# Nanobody substitutions against a biotin carboxyl carrier protein

The target is the biotin carboxyl carrier protein subunit of acetyl-CoA carboxylase from Bacillaceae.

Target sequence: MNYEAPISGNVWKVLVEDGDHVQIGDVLIIMESMKMEIPIEATAEGTIKKVIASETDFVQESDIVIEMKD

Starting nanobody, numbered sequentially along the chain: QVQLQESGGGLVMTGGSLRLSCAVSGRASNAPLKAWFRQAPGKEREFVSGMNTLYGTTYSADSVKDRFTISRDKTKNTVYLQMNSLKPEDTAVYYCAASNRLEYGGTFDPSIFSYWGQGTQVTVSS

Co-folded model of the target and the binder:
Amino acid sequence: MNYEAPISGNVWKVLVEDGDHVQIGDVLIIMESMKMEIPIEATAEGTIKKVIASETDFVQESDIVIEMKD
Amino acid sequence: QVQLQESGGGLVMTGGSLRLSCAVSGRASNAPLKAWFRQAPGKEREFVSGMNTLYGTTYSADSVKDRFTISRDKTKNTVYLQMNSLKPEDTAVYYCAASNRLEYGGTFDPSIFSYWGQGTQVTVSS
Repeated sequence: MNYEAPISGNVWKVLVEDGDHVQIGDVLIIMESMKMEIPIEATAEGTIKKVIASETDFVQESDIVIEMKD
Repeated sequence: QVQLQESGGGLVMTGGSLRLSCAVSGRASNAPLKAWFRQAPGKEREFVSGMNTLYGTTYSADSVKDRFTISRDKTKNTVYLQMNSLKPEDTAVYYCAASNRLEYGGTFDPSIFSYWGQGTQVTVSS
């Protein structure tokens, strides 16, 4: 399972690291686009395989920002 | 390592005021929920007041909502609890806590909080 950027914008804050266990509702990344703060929340329990996006990155809509372990 | 450090507790007379501070550092700084809980001897830890730092909304338990106010200073990474009109029932250890969740509404469940301070004692005497 992968999480994607819901809109083009900057990665403002990354709240998780590789190997973290997350629960449904945990905020993983906060993006900033057009002066709005947009949280990316976990939709399933799981363990993070890889945090792909870094703080200050610009990402495009649908870019993968987090990979989850199977 | 300490990511939440409370200060400002102490002894105060009924009707008095105290301001608690919580210095936030490390990964707890990015957590969108910040909250105060308290625990009196022989009782369970209970929610006092909380803030969703992403949207700026605040929440307080009914027992304190007219007397206690949560606030923060972004530039100092500090969360405050202003406690007015203190009563002996407010005597407790007060804890600062933070969570990566965006929990909305009423009372926050302690189980969603991953970051906790060591606590500061508040004692309200007659």

Every structure and binding outcome here is a computed prediction, not a measurement.

## Trial 1

L54N ranks far worse than the starting design. Binder L54, in CDR2, rests against target I30, E37 and P39. Polar asparagine probably suits this largely nonpolar patch poorly, although the variant cannot be placed reliably.

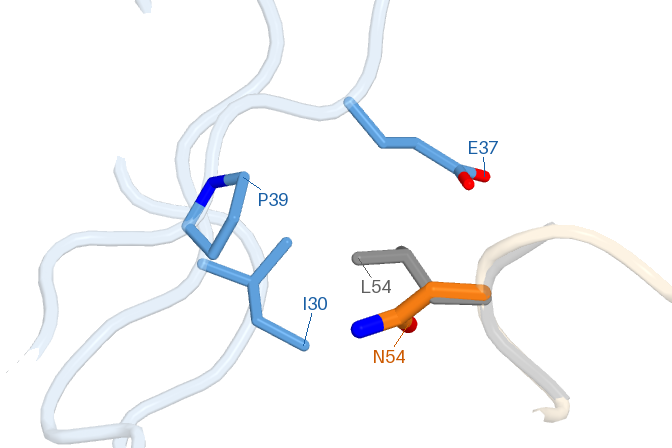
L54N overlaid on the earlier pose, with the old side chain gray, the new orange, and target I30, E37 and P39 blue. In every panel, a dashed line is a polar contact in that particular model; the text goes by what most predictions agree on, which may be fewer bonds.

## Trial 2

N100F is predicted to improve binding greatly and becomes the current lead. This CDR3 position keeps its backbone hydrogen bond to target V27, and the ring lies against target D26 as well as L15, plausibly burying more nonpolar surface.

The pose also shifts. Binder R27, in CDR1, leaves target L15 and E17, settles against D20, hydrogen-bonds to the H21 backbone and forms a salt bridge with D26.

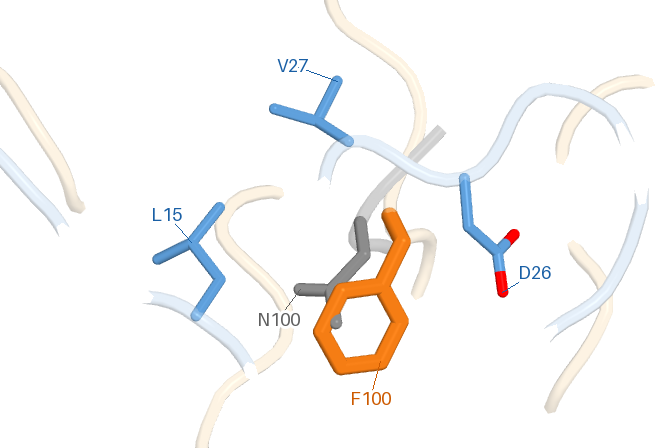
N100F with target L15, D26 and V27.

## Trial 3

L102I underperforms the current lead in silico. In CDR3, leucine touches target V27 and P39, whereas isoleucine reaches only V27. Both are hydrophobic, so shape seems to matter: isoleucine branches closer to the backbone.

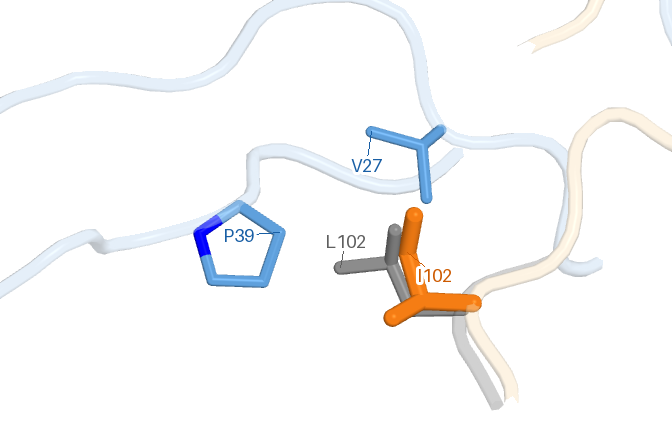
L102I with target V27 and P39.

## Trial 4

R27Q+Y55N+F100Y+L102F is predicted to be highly damaging. It removes the charge that binder R27 pairs with target D20 and D26, and the CDR2 tyrosine that contacts target W12 and hydrogen-bonds to E37. It also enlarges two CDR3 side chains. Without a dependable pose, no single cause emerges.

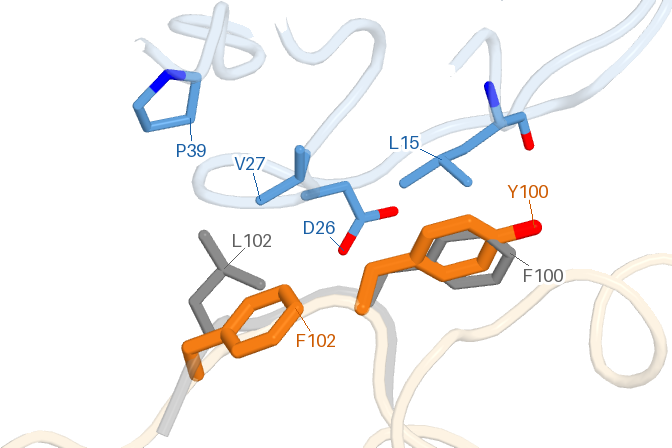
F100Y+L102F overlaid on the earlier pose, with target L15, D26, V27 and P39.

## Trial 5

R27K+L54Y+Y55W+L102I ranks far worse, and its placement is uncertain. Larger rings might crowd the places where binder L54 meets target K13 and I30 and binder Y55 meets target W12. Only L102I has underperformed on its own.

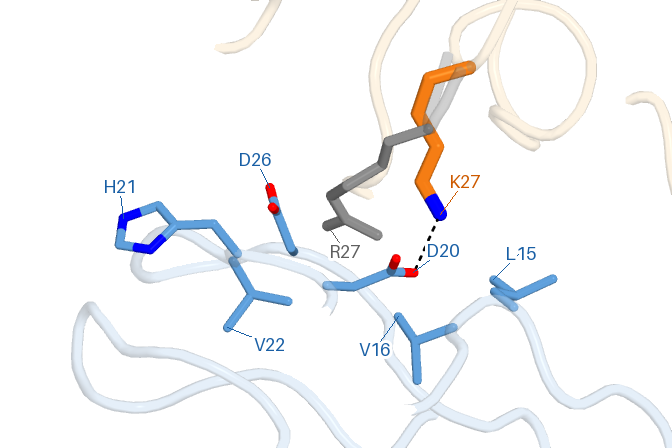
R27K with target L15, V16, D20, H21, V22 and D26.

## Trial 6

F100N+L102H is predicted to impair binding severely. Both substitutions put polar groups where hydrophobic ones covered target L15, V27 and P39. That is a plausible cost, but the model is too uncertain to assign new contacts.

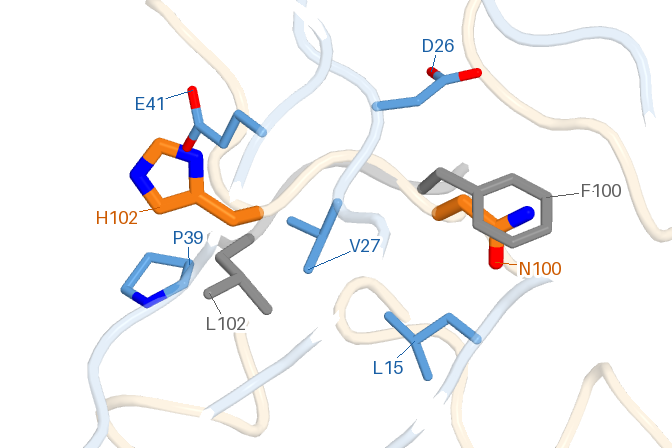
F100N+L102H with target L15, D26, V27, P39 and E41.

## Trial 7

S29R+K34L+T57S+I112L outperforms the current lead in silico, and all four substitutions carry forward. In CDR1, S29 had no stable contact, while R29 forms a salt bridge with target E17. The other three positions make no lasting contact before or after.

Meanwhile, binder R27 loses its salt bridge to target D20, and binder Y55 its packing against target E37. The new charge pair may outweigh these losses, but its effect is not isolated.

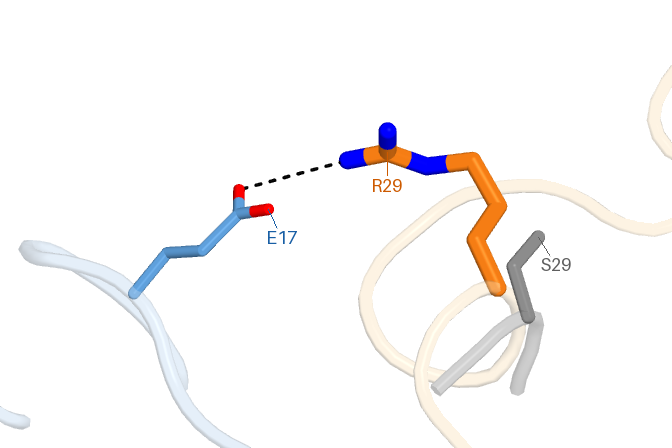
S29R with target E17.

## Trial 8

R27K+N30F is predicted to be deleterious. Lysine preserves the links to target D20, H21 and D26 but loses V22. Binder F30 lies against target L15 and E17 but cannot make asparagine's hydrogen bond to E17. Either loss could matter, despite a new hydrogen bond from binder Y115 to target D26.

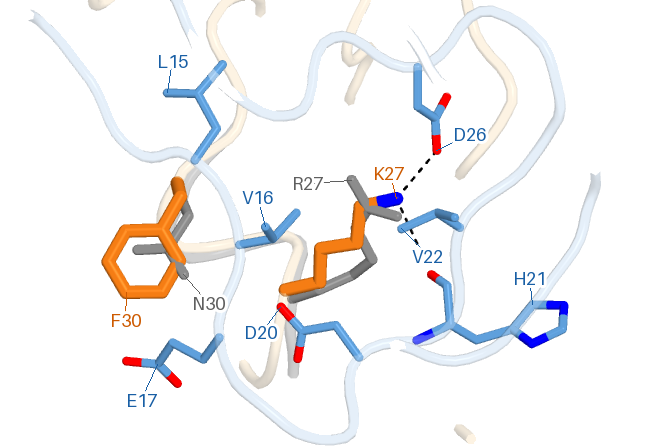
R27K+N30F with target L15, E17, D20, H21, V22 and D26.

## Trial 9

N30K+P110E is predicted to be advantageous, giving a new current lead. Binder position 30 keeps its contact with target L15 and trades the E17 hydrogen bond for packing. Lysine's positive charge may suit this acidic neighborhood. Binder E110, in CDR3, has no stable target contact, like the proline before it, but could act indirectly.

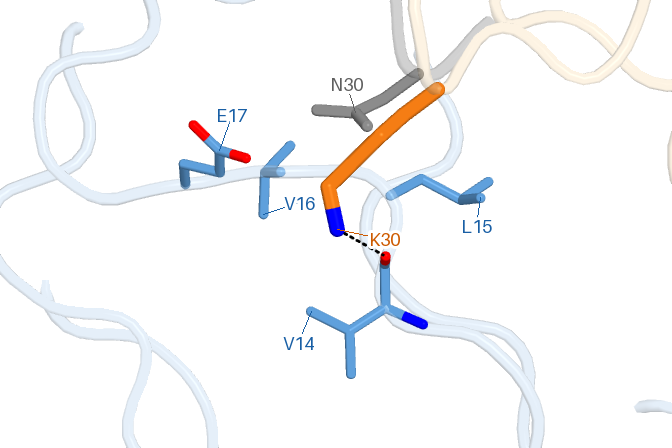
N30K with target V14, L15, V16 and E17.

## Trial 10

R27Y+K30W+L54K+F100S ranks far worse, and the nanobody adopts a different pose. Binder Y27 moves to target W12, K13, L15 and I30, and binder W30 to target I30, E37 and P39. Binder K54 now pairs with target D26, while S100 only grazes target V14 and L15 and loses the V27 backbone bond. The new contacts apparently cannot replace the old arrangement.

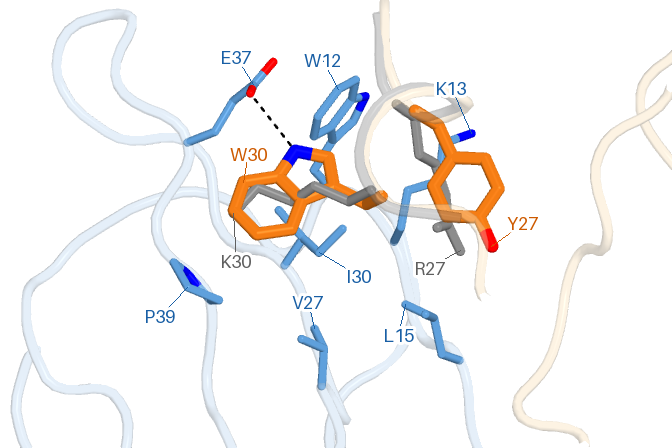
R27Y+K30W, with the old binder overlaid on the new pose, near target W12, K13, L15, I30, E37 and P39.

## Trial 11

R29A+S57T+E103N+D109R underperforms in silico. Alanine removes the salt bridge to target E17, while the other substituted positions have no steady target partners. Binder Y55 regains packing against target E37. The result supports a role for R29, though indirect effects of the other substitutions remain possible.

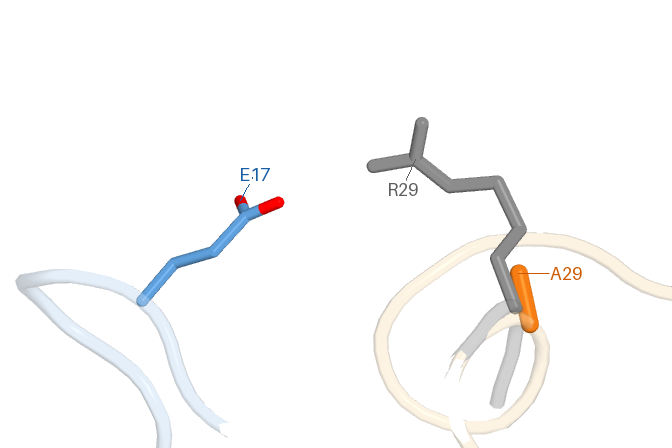
R29A with target E17.

## Trial 12

F100Y is predicted to be strongly deleterious. Tyrosine retains the contacts with target L15, D26 and V27 and adds a hydrogen bond to the L15 backbone, so the contacts do not explain the result. One possibility is that stripping water from the hydroxyl costs more than the bond returns.

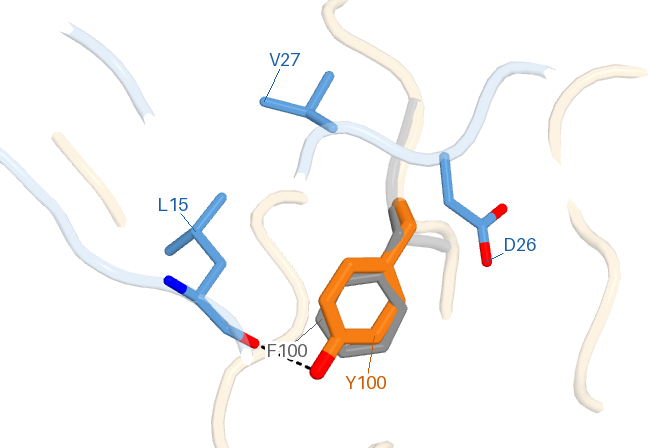
F100Y with target L15, D26 and V27.

## Trial 13

The reversion F100N ranks far worse. Asparagine keeps the backbone bond to target V27 and the contact with D26, but loses L15. Together with the tyrosine result, this suggests that the site favors a large, wholly nonpolar side chain.

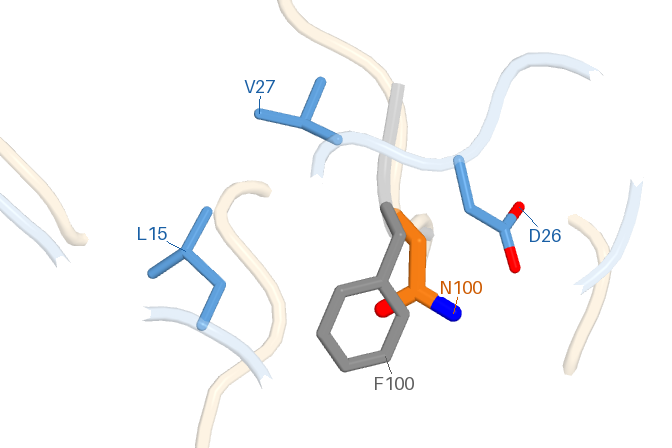
F100N with target L15, D26 and V27.

## Trial 14

F100D+Y115R is predicted to impair binding sharply. Aspartate gives up target L15 and brings a negative charge close to target D26, which probably repels it. In CDR3, R115 loses tyrosine's faint contact with target H21. Elsewhere, binder K30 slips off target E17.

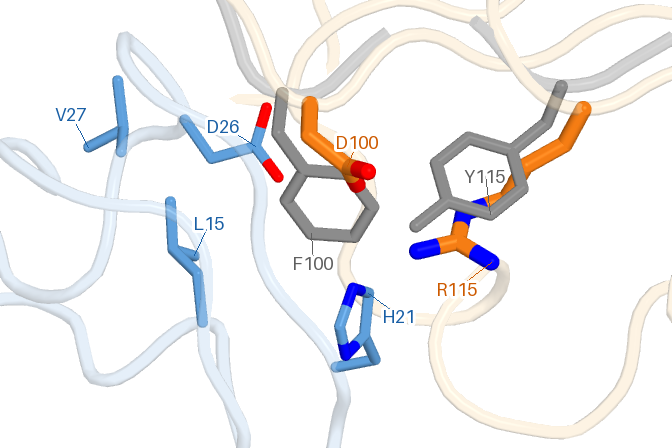
F100D+Y115R with target L15, H21, D26 and V27.

## Trial 15

R29S+K30N+F100N+E103D underperforms by a wide margin in silico. Binder positions 29 and 30 both release target E17, and position 100 releases target L15. Position 103 still has no stable partner. F100N alone ranks far worse, so the share of the others is unclear.

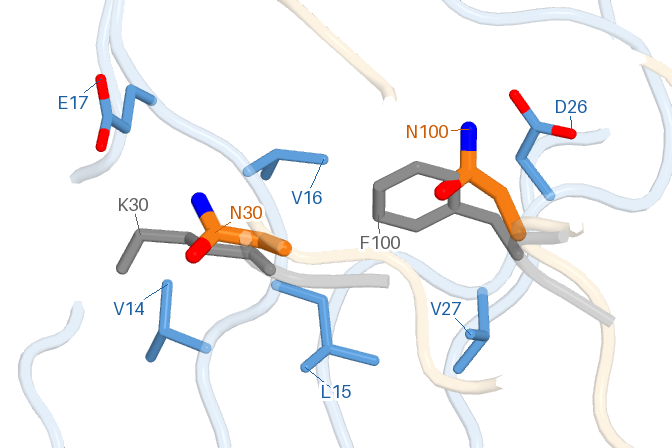
F100N+K30N with target V14, L15, V16, E17, D26 and V27.

## Trial 16

R27W+P32A+R101K+Y104F is predicted to be very damaging and yields no trustworthy pose. In the current lead, binder P32 in CDR1 touches target L15. In CDR3, R101 hydrogen-bonds to the target I24 backbone and lies against G25, while Y104 only brushes target E37. Tryptophan cannot keep R27's salt bridge to target D26, but that is only one candidate cause.

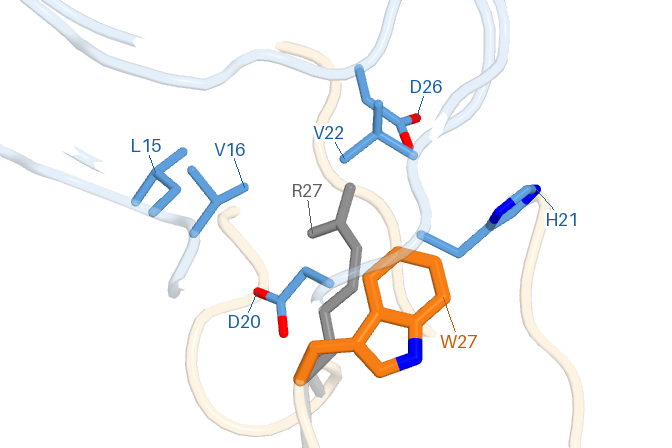
R27W with target L15, V16, D20, H21, V22 and D26.

## Trial 17

P32D+R101Y ranks far worse, with the binding geometry unresolved. Aspartate would put a charge beside hydrophobic target L15, and tyrosine may not reproduce arginine's bond to the target I24 backbone. The two effects cannot be separated.

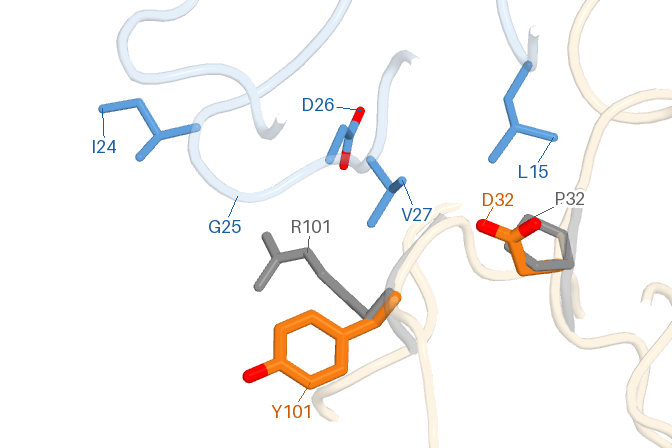
P32D+R101Y overlaid on the earlier pose, with target L15, I24, G25, D26 and V27.

## The final design and what the target wants

The best design comes from trial 9. It carries S29R+N30K+K34L+T57S+N100F+P110E+I112L, ranks far better than the start, and has a confidently modeled interface.

Final sequence: QVQLQESGGGLVMTGGSLRLSCAVSGRARKAPLLAWFRQAPGKEREFVSGMNTLYGSTYSADSVKDRFTISRDKTKNTVYLQMNSLKPEDTAVYYCAASFRLEYGGTFDESLFSYWGQGTQVTVSS

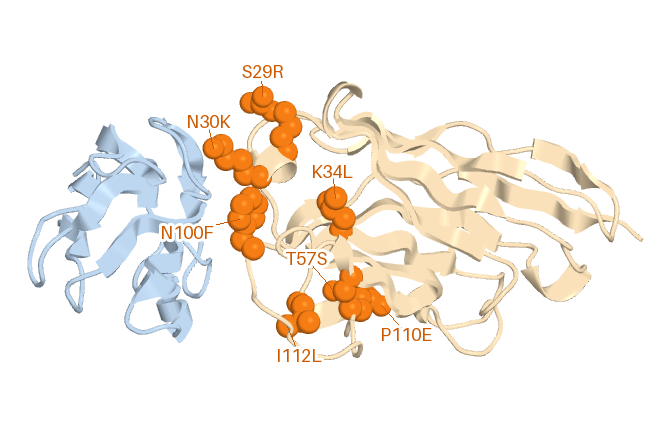
The final complex, with the target pale blue, the binder pale orange, and side chains that differ from the start as orange spheres.

The predictions favor a hydrophobic center in CDR3. The clearest preference is binder F100, covering target L15 while its backbone bonds to V27. Beside it, leucine is preferred to isoleucine at binder position 102, against target V27, I30 and P39. In CDR2, nonpolar L54 is preferred to asparagine near target I30.

Along the target's acidic edge, the predictions favor long, positive CDR1 side chains: R27 at target D26, and R29 and K30 at target E17. This evidence comes from combined substitutions and is less certain. The modeled interface also includes binder P32 on target L15, Y55 at target W12 and E37, R101 at target I24 and G25, and S114 at target Q23, none tested alone.

The predictions argue against polar residues at binder positions 54 and 100, including even tyrosine at 100, and probably against negative charge beside target D26. An extra modeled hydrogen bond is not enough reason to keep a substitution.